The target is a bacterial cell wall hydrolase, or possibly one domain of it: MKVVLILDEFLKIPYNAKRYPRKKRVIDVFKGANCQLFVYEFLRCNGYDIPFDYRSSGLWEDQKFTKRVKSLKPFDILFFNKTSNSYGAHLGIYIGSDKVIHLSRVAGYAAVWGMEEFKKYDRYKYFLGAKRLKQKKV

The starting binder is a nanobody, numbered sequentially along its chain: EVQLQASGGGLVQPGGSLRLSCAASGIISRIVLMSWYRQAPGKQREVVATIFKGGPTDYQDSVEGRFTISRDMAKNTVYLQMNSLKPEDTAVYFCNALAELDAFEEYWGQGTQVTVSS

Predicted structure:
């Protein structure tokens, strides 16, 4: 009998820029998502309550639900961009072992990259930092 | 709850080959990937090669083409075949596994020394 991991199911999700966070939760993320919707739904499926629909810069500046952190832990939200500016930043989730799950147009489907892989792409070369949900996992 | 046993290190001349082994036991059905790391004296530990549960592999640029990570599913063992070894490959090598339990957990094996010297 095969063990089904949440990670494996999320790796099947294709990129779709038209499917992004909205006030009403987007149903069935597995039909496609942008990077932000992917991150929020990954967290929700892992037991987190995500009561916001921030875009990347709003999430970076948020102090209500999240905090900036220096040391990475699983489920931290990582920010990558062409510059140090948070506007339009690409999001991923740190999962441990120097690995990040994310969904990008570059990859076309969800993927797990090592942290150093992001530096190979001009669009992702700056790591702005990480944010952690203040809530504990339910 | 995952145990990793690494072996296969040794002393070898430049251009030689070694094969490292990492046997996994415990709750191995939850492992999502396994990696080899190395740490040279005075340097930070760095990932060298990774094999994902589904089969895909990734390599550090400096070892790509020379090192091959592989897996024997029946023995729950991951291998690192190291060919064309160079003095700069000298390091303690560590096996690492990432498991998806309630959260993601890392597991580390004991180091095994690889020394490449003329």
């Amino acid at each position: 009998m095969k063990v089904v991991l949440i990670l494996d199911e999320f790796l099947k999700i294709p990129y779709n820029a038209k499917r992004y966070p909205r006030k009403k939760r987007v149903i069935d993320v597995f039909k496609g998502a942008n990077c932000q919707l992917f991150v929020y739904e990954f967290l929700r499926c892992n037991g987190y309550d995500i009561p916001f629909d921030y875009r990347s810069s709003g999430l970076w500046e948020d102090q209500k639900f999240t905090k900036r952190v220096k040391s990475l832990k699983p489920f931290d939200i990582l920010f990558f961009n062409k510059t140090s500016n948070s506007y339009g930043a690409h999001l991923g989730i740190y999962i441990g072992s120097d690995k990040v799950i994310h969904l990008s147009r570059v990859a076309g489907y969800a993927a797990v990259w090592g942290m150093e892989e992001f530096k190979k792409y001009d669009r992702y070369k700056y790591f702005l930092g990480a944010k952690r949900l203040k809530q504990k996992k339910v | 709850e995952v145990q990793l046993q690494a072996s296969g290190g040794g002393l070898v001349q430049p251009g030689g080959s070694l094969r490292l082994s990492c046997a996994a036991s415990g709750i191995i059905s939850r492992i999502v990937l396994m990696s080899w790391y190395r740490q040279a004296p005075g340097k930070q530990r760095e990932v060298v090669a990774t094999i994902f549960k589904g089969g895909p592999t990734d390599y550090q640029d400096s070892v790509e083409g020379r090192f091959t990570i592989s897996r024997d599913m029946a023995k729950n063992t991951v291998y690192l075949q190291m060919n064309s070894l160079k003095p700069e490959d000298t390091a303690v090598y560590f096996c690492n596994a990432l498991a998806e339990l309630d959260a993601f957990e890392e597991y580390w094996g004991q180091g095994t020394q690889v020394t490449v010297s003329s």

The site spans the target's N-terminal stretch from Val3 to Asp8, a hydrophobic patch around Phe42, Phe75 and Ile95, the turn from Gly96 to Lys99, and the C-terminal tail. The nanobody reaches it through all three CDRs and some framework residues. Every structure and binding effect described here is a computational prediction, not a measurement. Each variant is compared with the parent, the best design up to that point.

Following D58E, the binder is predicted to hold the target more tightly. Asp58 in CDR2 has no steady contact, while Glu58, one methylene longer, hydrogen-bonds to the backbone of target Gly114. The extra reach seems to outweigh bringing a negative charge near target Glu117. Elsewhere, binder Tyr37 gains a hydrogen bond to Asp98 and binder Glu106 loses one to Ser97. This variant becomes the parent.

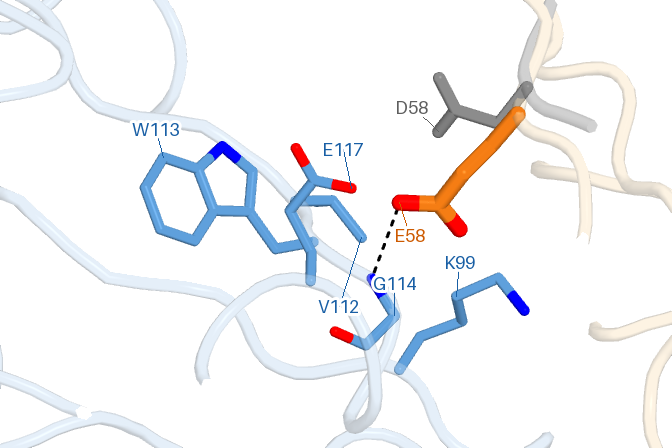
D58E, with the old side chain in gray, the new one in orange, and target residues including Lys99, Gly114 and Glu117 in blue. Only one of the repeated predictions is pictured each time, with dashes for its possible hydrogen bonds; the discussion ignores those that don't recur across predictions.

Should the binder carry E100Q+D102H, its predicted affinity falls. In CDR3, Glu100 lies against target Ile6 and Leu7 and hydrogen-bonds to the Leu7 backbone. Gln100 keeps that bond and adds one to the Leu5 backbone, but no longer packs against Leu7. His102 gives up the backbone hydrogen bond from Asp102 to target Lys137 and only grazes Val4. Binder Lys53 also loses its salt bridge to Asp8. Either edit could be responsible, and neither is kept.

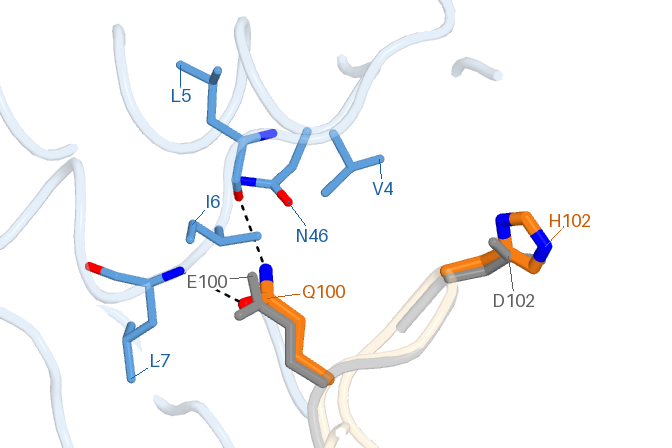
E100Q+D102H, with target Val4, Leu5, Ile6, Leu7 and Asn46.

The L33W variant's predicted affinity sinks far below the parent's. Leu33 in CDR1 rests against target Lys99, and with tryptophan there the binder cannot be placed reliably. The indole may be too bulky for the space beside the target's turn.

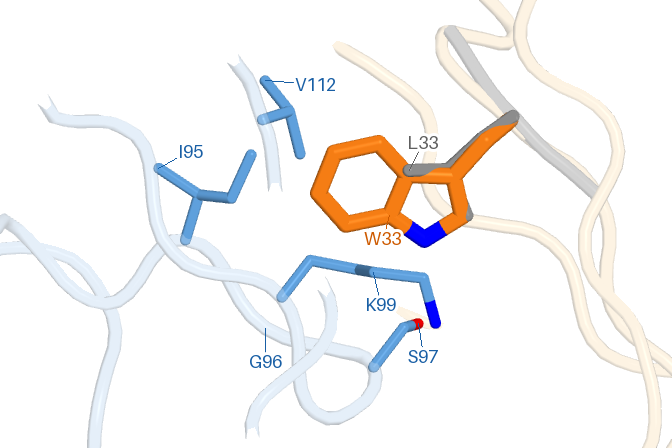
L33W laid onto the parent's pose, with target Ile95, Gly96, Ser97, Lys99 and Val112.

Basically, S35Y+F104I pushes predicted binding sharply downward. Ser35 in CDR1 only brushes target Lys99, whereas Phe104 in CDR3 nestles among Leu7, Phe42, Pro74, Phe75 and Ile95. The variant has no dependable modelled arrangement. Tyrosine may crowd the interface, isoleucine may underfill the hydrophobic patch, or both.

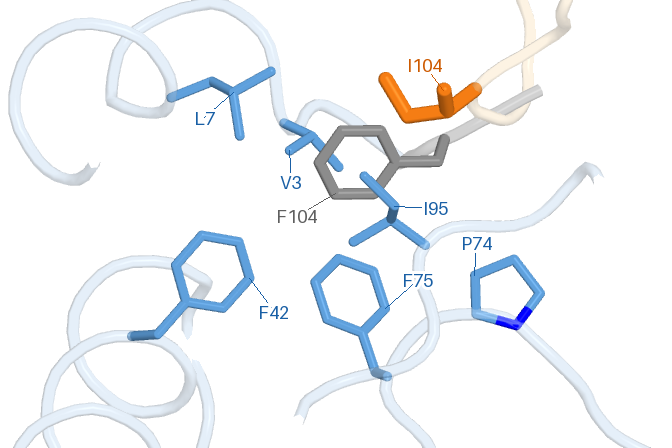
F104I, with target Leu7, Phe42, Pro74, Phe75 and Ile95.

Per the model, L33F probably impairs recognition of the target. Phe33 keeps leucine's contact with Lys99 and also touches Ser97, while binder Leu98 loses its own contact with Ser97. Small gains at binder Glu58 and Glu106 do not rescue it. Together with L33W, this suggests that an aromatic ring fits here less well than leucine.

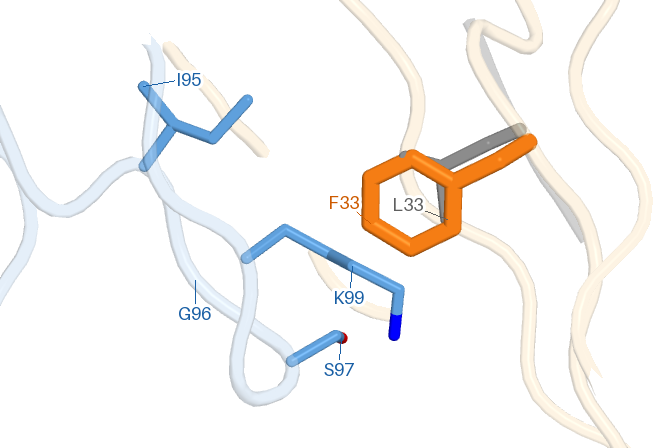
L33F, with target Ile95, Gly96, Ser97 and Lys99.

Following D102E, the binder is expected to grip the target less tightly. Glu102 has the same charge as Asp102 and makes the same backbone hydrogen bond to target Lys137, so the contacts do not explain the decline.

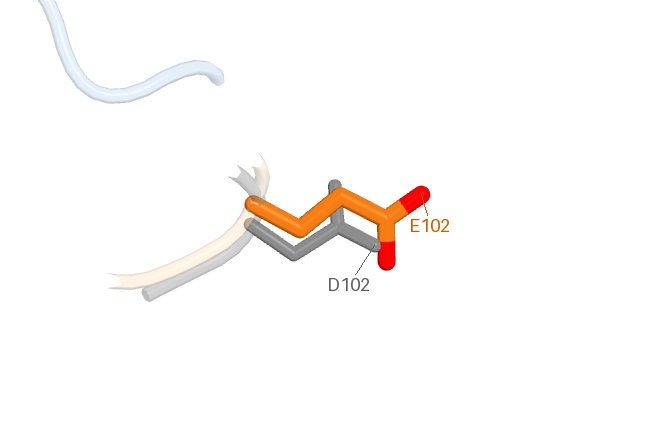
D102E, with no target residue close enough to be drawn.

Should the binder carry K53R+D102H, its predicted affinity rises. In CDR2, Arg53 preserves lysine's salt bridge to target Asp8, adds a hydrogen bond to the Val3 backbone and lies against Leu5, as its longer reach and broad guanidinium group allow. His102 trades the backbone bond to Lys137 for packing against that residue and a hydrogen bond to the Val138 backbone. Both edits offer plausible gains, and the credit cannot be divided. The pair joins D58E in the new parent.

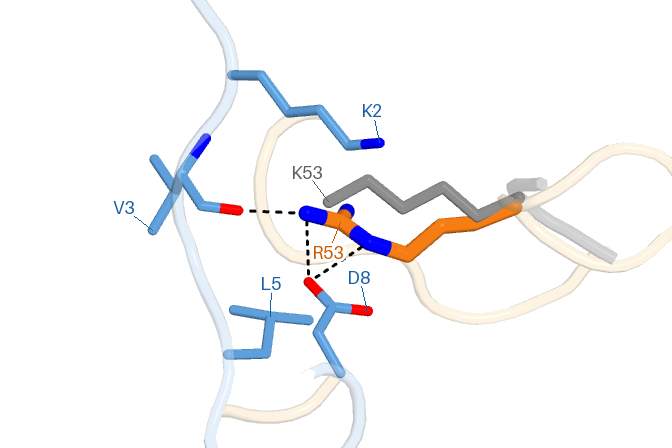
K53R, with target Lys2, Val3, Leu5 and Asp8.

The R53S+N96T variant's computed affinity drops far below the parent's. Ser53 still hydrogen-bonds to target Asp8, but the salt bridge and arginine's contacts with Val3 and Leu5 are gone. In CDR3, Thr96 loses the hydrogen bond that Asn96 makes to Ser97. Binder Tyr37, Leu98 and Phe104 also shed contacts, suggesting that the pair loosens the interface beyond the edited positions.

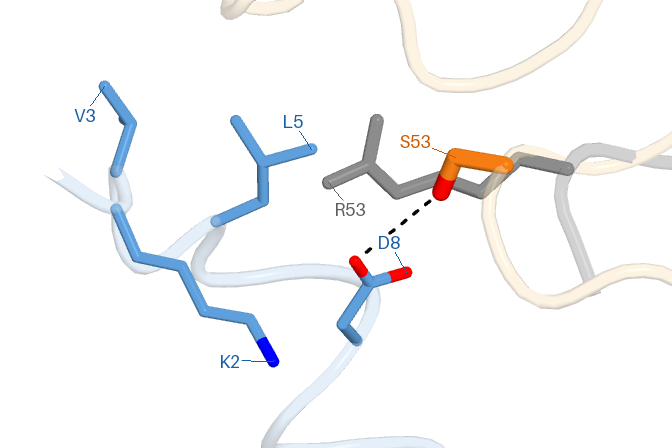
R53S, with target Lys2, Val3, Leu5 and Asp8.

Basically, L33I+E100Q sends predicted binding steeply downward. In the parent, Leu33 meets target Lys99, while Glu100 lies along Leu5 and Ile6 and hydrogen-bonds to the backbone of Ile6 and Leu7. The variant yields no trustworthy placement, so the effect of isoleucine's branching cannot be separated from that of the lost charge.

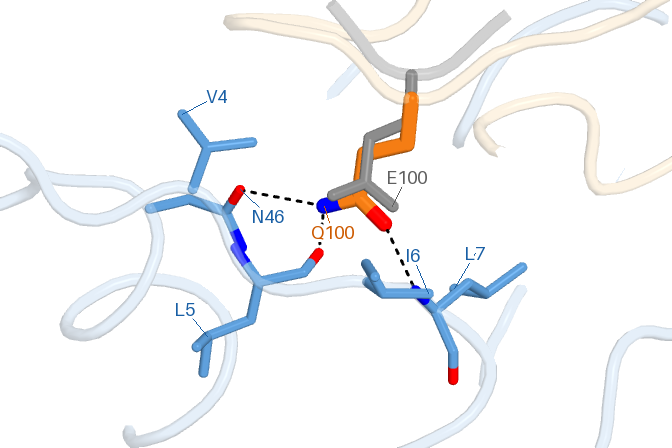
E100Q from L33I+E100Q, with target Val4, Leu5, Ile6, Leu7 and Asn46.

Per the model, E100Q alone severely impairs recognition. Gln100 leaves the Leu5 to Leu7 stretch and hydrogen-bonds to target Asn46 instead, and binder His102 stops packing against Lys137. Glutamine is nearly the same size as glutamate, which points to the carboxylate as the useful feature. It can accept hydrogen bonds through both oxygens, which probably suits the exposed backbone NH groups where the target's helix begins.

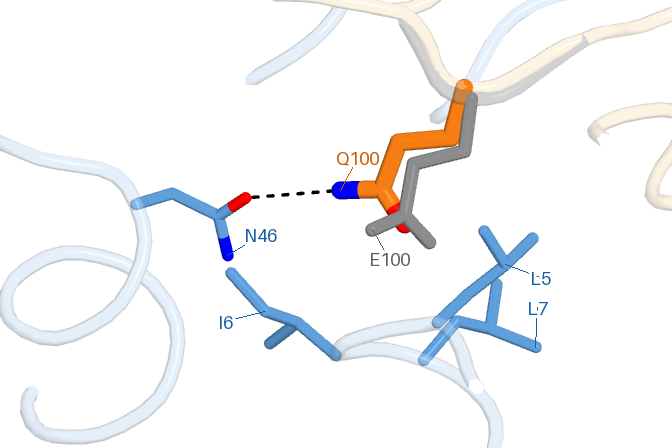
E100Q, with target Leu5, Ile6, Leu7 and Asn46.

Following F52V+H102V, the binder is predicted to bind much less tightly. In CDR2, Phe52 touches target Lys99 and Val112, while Val52 reaches only Val112. Val102 has a backbone hydrogen bond to Lys137 but lacks histidine's packing there and its bond to Val138. Binder Leu98 also loses contact with Ser97. Valine may be too short at either position, though the pair does not reveal which.

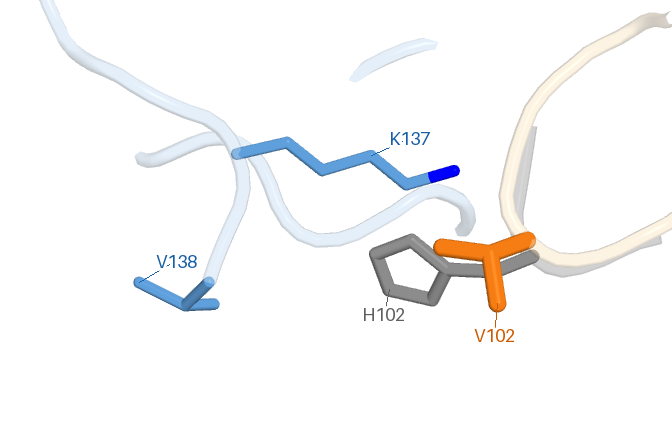
H102V, with target Lys137 and Val138.

Should the binder carry E100N+H102D, its expected affinity falls steeply. The edits replace the glutamate bonded to the target's Ile6 and Leu7 backbone and the histidine lying against its tail, and no reliable complex emerges. Aspartate at 102 is compatible with the earlier parents, so suspicion falls more on the shorter, neutral Asn100, although it is not tested alone.

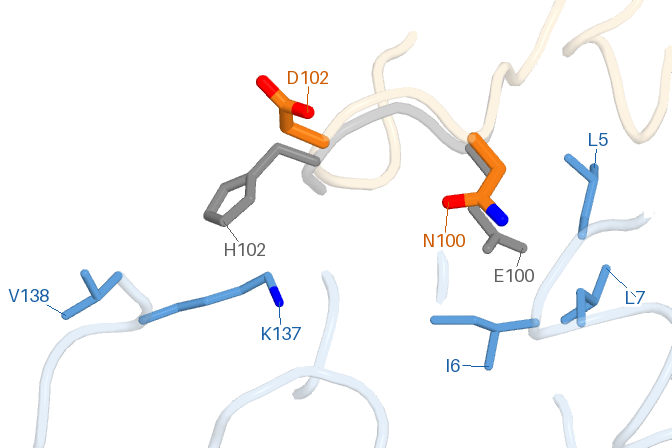
E100N+H102D laid onto the parent's pose, with target Leu5, Ile6, Leu7, Lys137 and Val138.

The E58N+E100Q variant's predicted affinity lies far below the parent's. In this parent, Glu58 forms a salt bridge with target Lys99 as well as its bond to Gly114. Both edits remove a carboxylate, and the binder's position becomes uncertain. E100Q is already very costly alone, so this says little about Asn58.

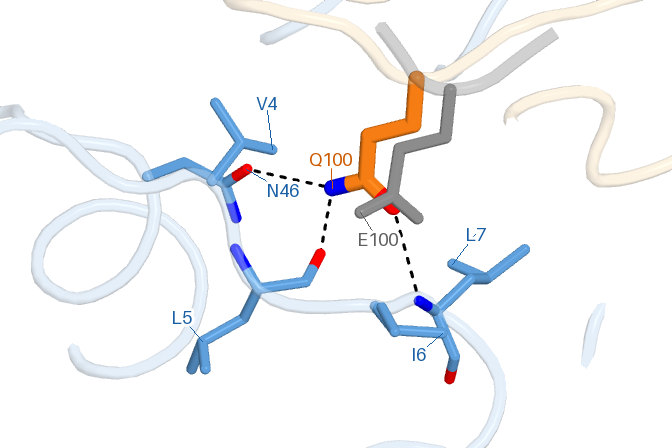
E100Q from E58N+E100Q, with target Val4, Leu5, Ile6, Leu7 and Asn46.

Basically, F52L+A103N nudges or lifts predicted binding above the parent's. Leu52 keeps the contact with target Val112 and gives up the one with Lys99. In CDR3, Asn103 only skims Phe75 and Lys137, as alanine does, and binder Glu106 regains a hydrogen bond to Ser97. These contacts do not clearly explain the gain, since F52V+H102V shows the same changes at 52 and 106. They do suggest that position 52 needs neither a ring nor contact with Lys99. Both edits enter the parent.

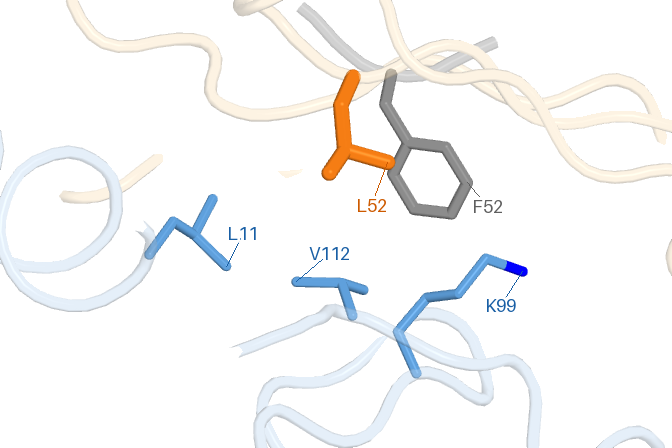
F52L, with target Leu11, Lys99 and Val112.

Per the model, L98F+E100D greatly impairs recognition. Leu98 in CDR3 lies across target Ile95, Gly96 and Ser97, and Glu100 holds the backbone at Ile6 and Leu7. The variant cannot be positioned with confidence. Phenylalanine may be too large, or aspartate too short despite keeping the charge. Neither edit is kept.

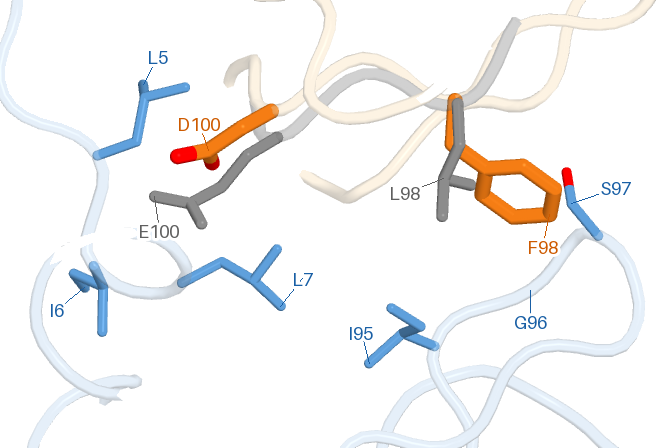
L98F+E100D laid onto the parent's pose, with target Leu5 to Leu7 and Ile95 to Ser97.

The best design overall carries F52L+K53R+D58E+D102H+A103N. It is predicted to bind far better than the starting nanobody, with a confidently modelled interface: EVQLQASGGGLVQPGGSLRLSCAASGIISRIVLMSWYRQAPGKQREVVATILRGGPTEYQDSVEGRFTISRDMAKNTVYLQMNSLKPEDTAVYFCNALAELHNFEEYWGQGTQVTVSS

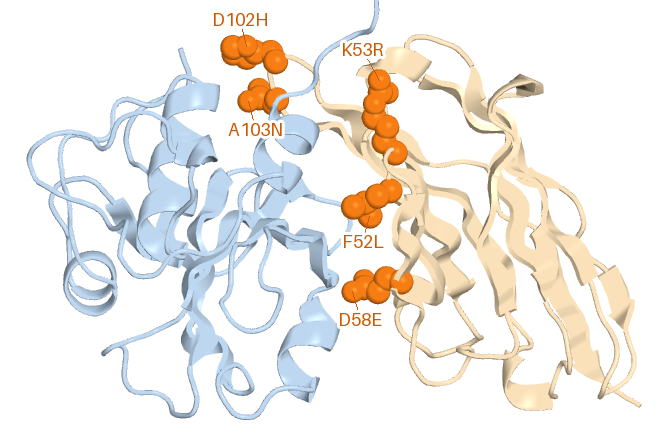
The final complex, with the target in pale blue, the binder in pale orange and the side chains that differ from the start as orange spheres.

The predictions favor a binder with glutamate at 100, facing the backbone of target Ile6 and Leu7, and glutamate at 58, long enough to reach Gly114. They favor leucine at 33 against target Lys99. These preferences rest on single edits. Paired edits give less direct support to Arg53 bridging to target Asp8, His102 against the tail, and Leu52 on Val112 together with Asn103. The best design also retains Phe104 in the hydrophobic patch and Tyr37, Asn96, Leu98 and Glu106 around target Ser97. The changes to avoid are aromatic rings at 33, glutamate in place of aspartate at 102 and, above all, replacing Glu100, since every variant that does so is predicted to bind more weakly.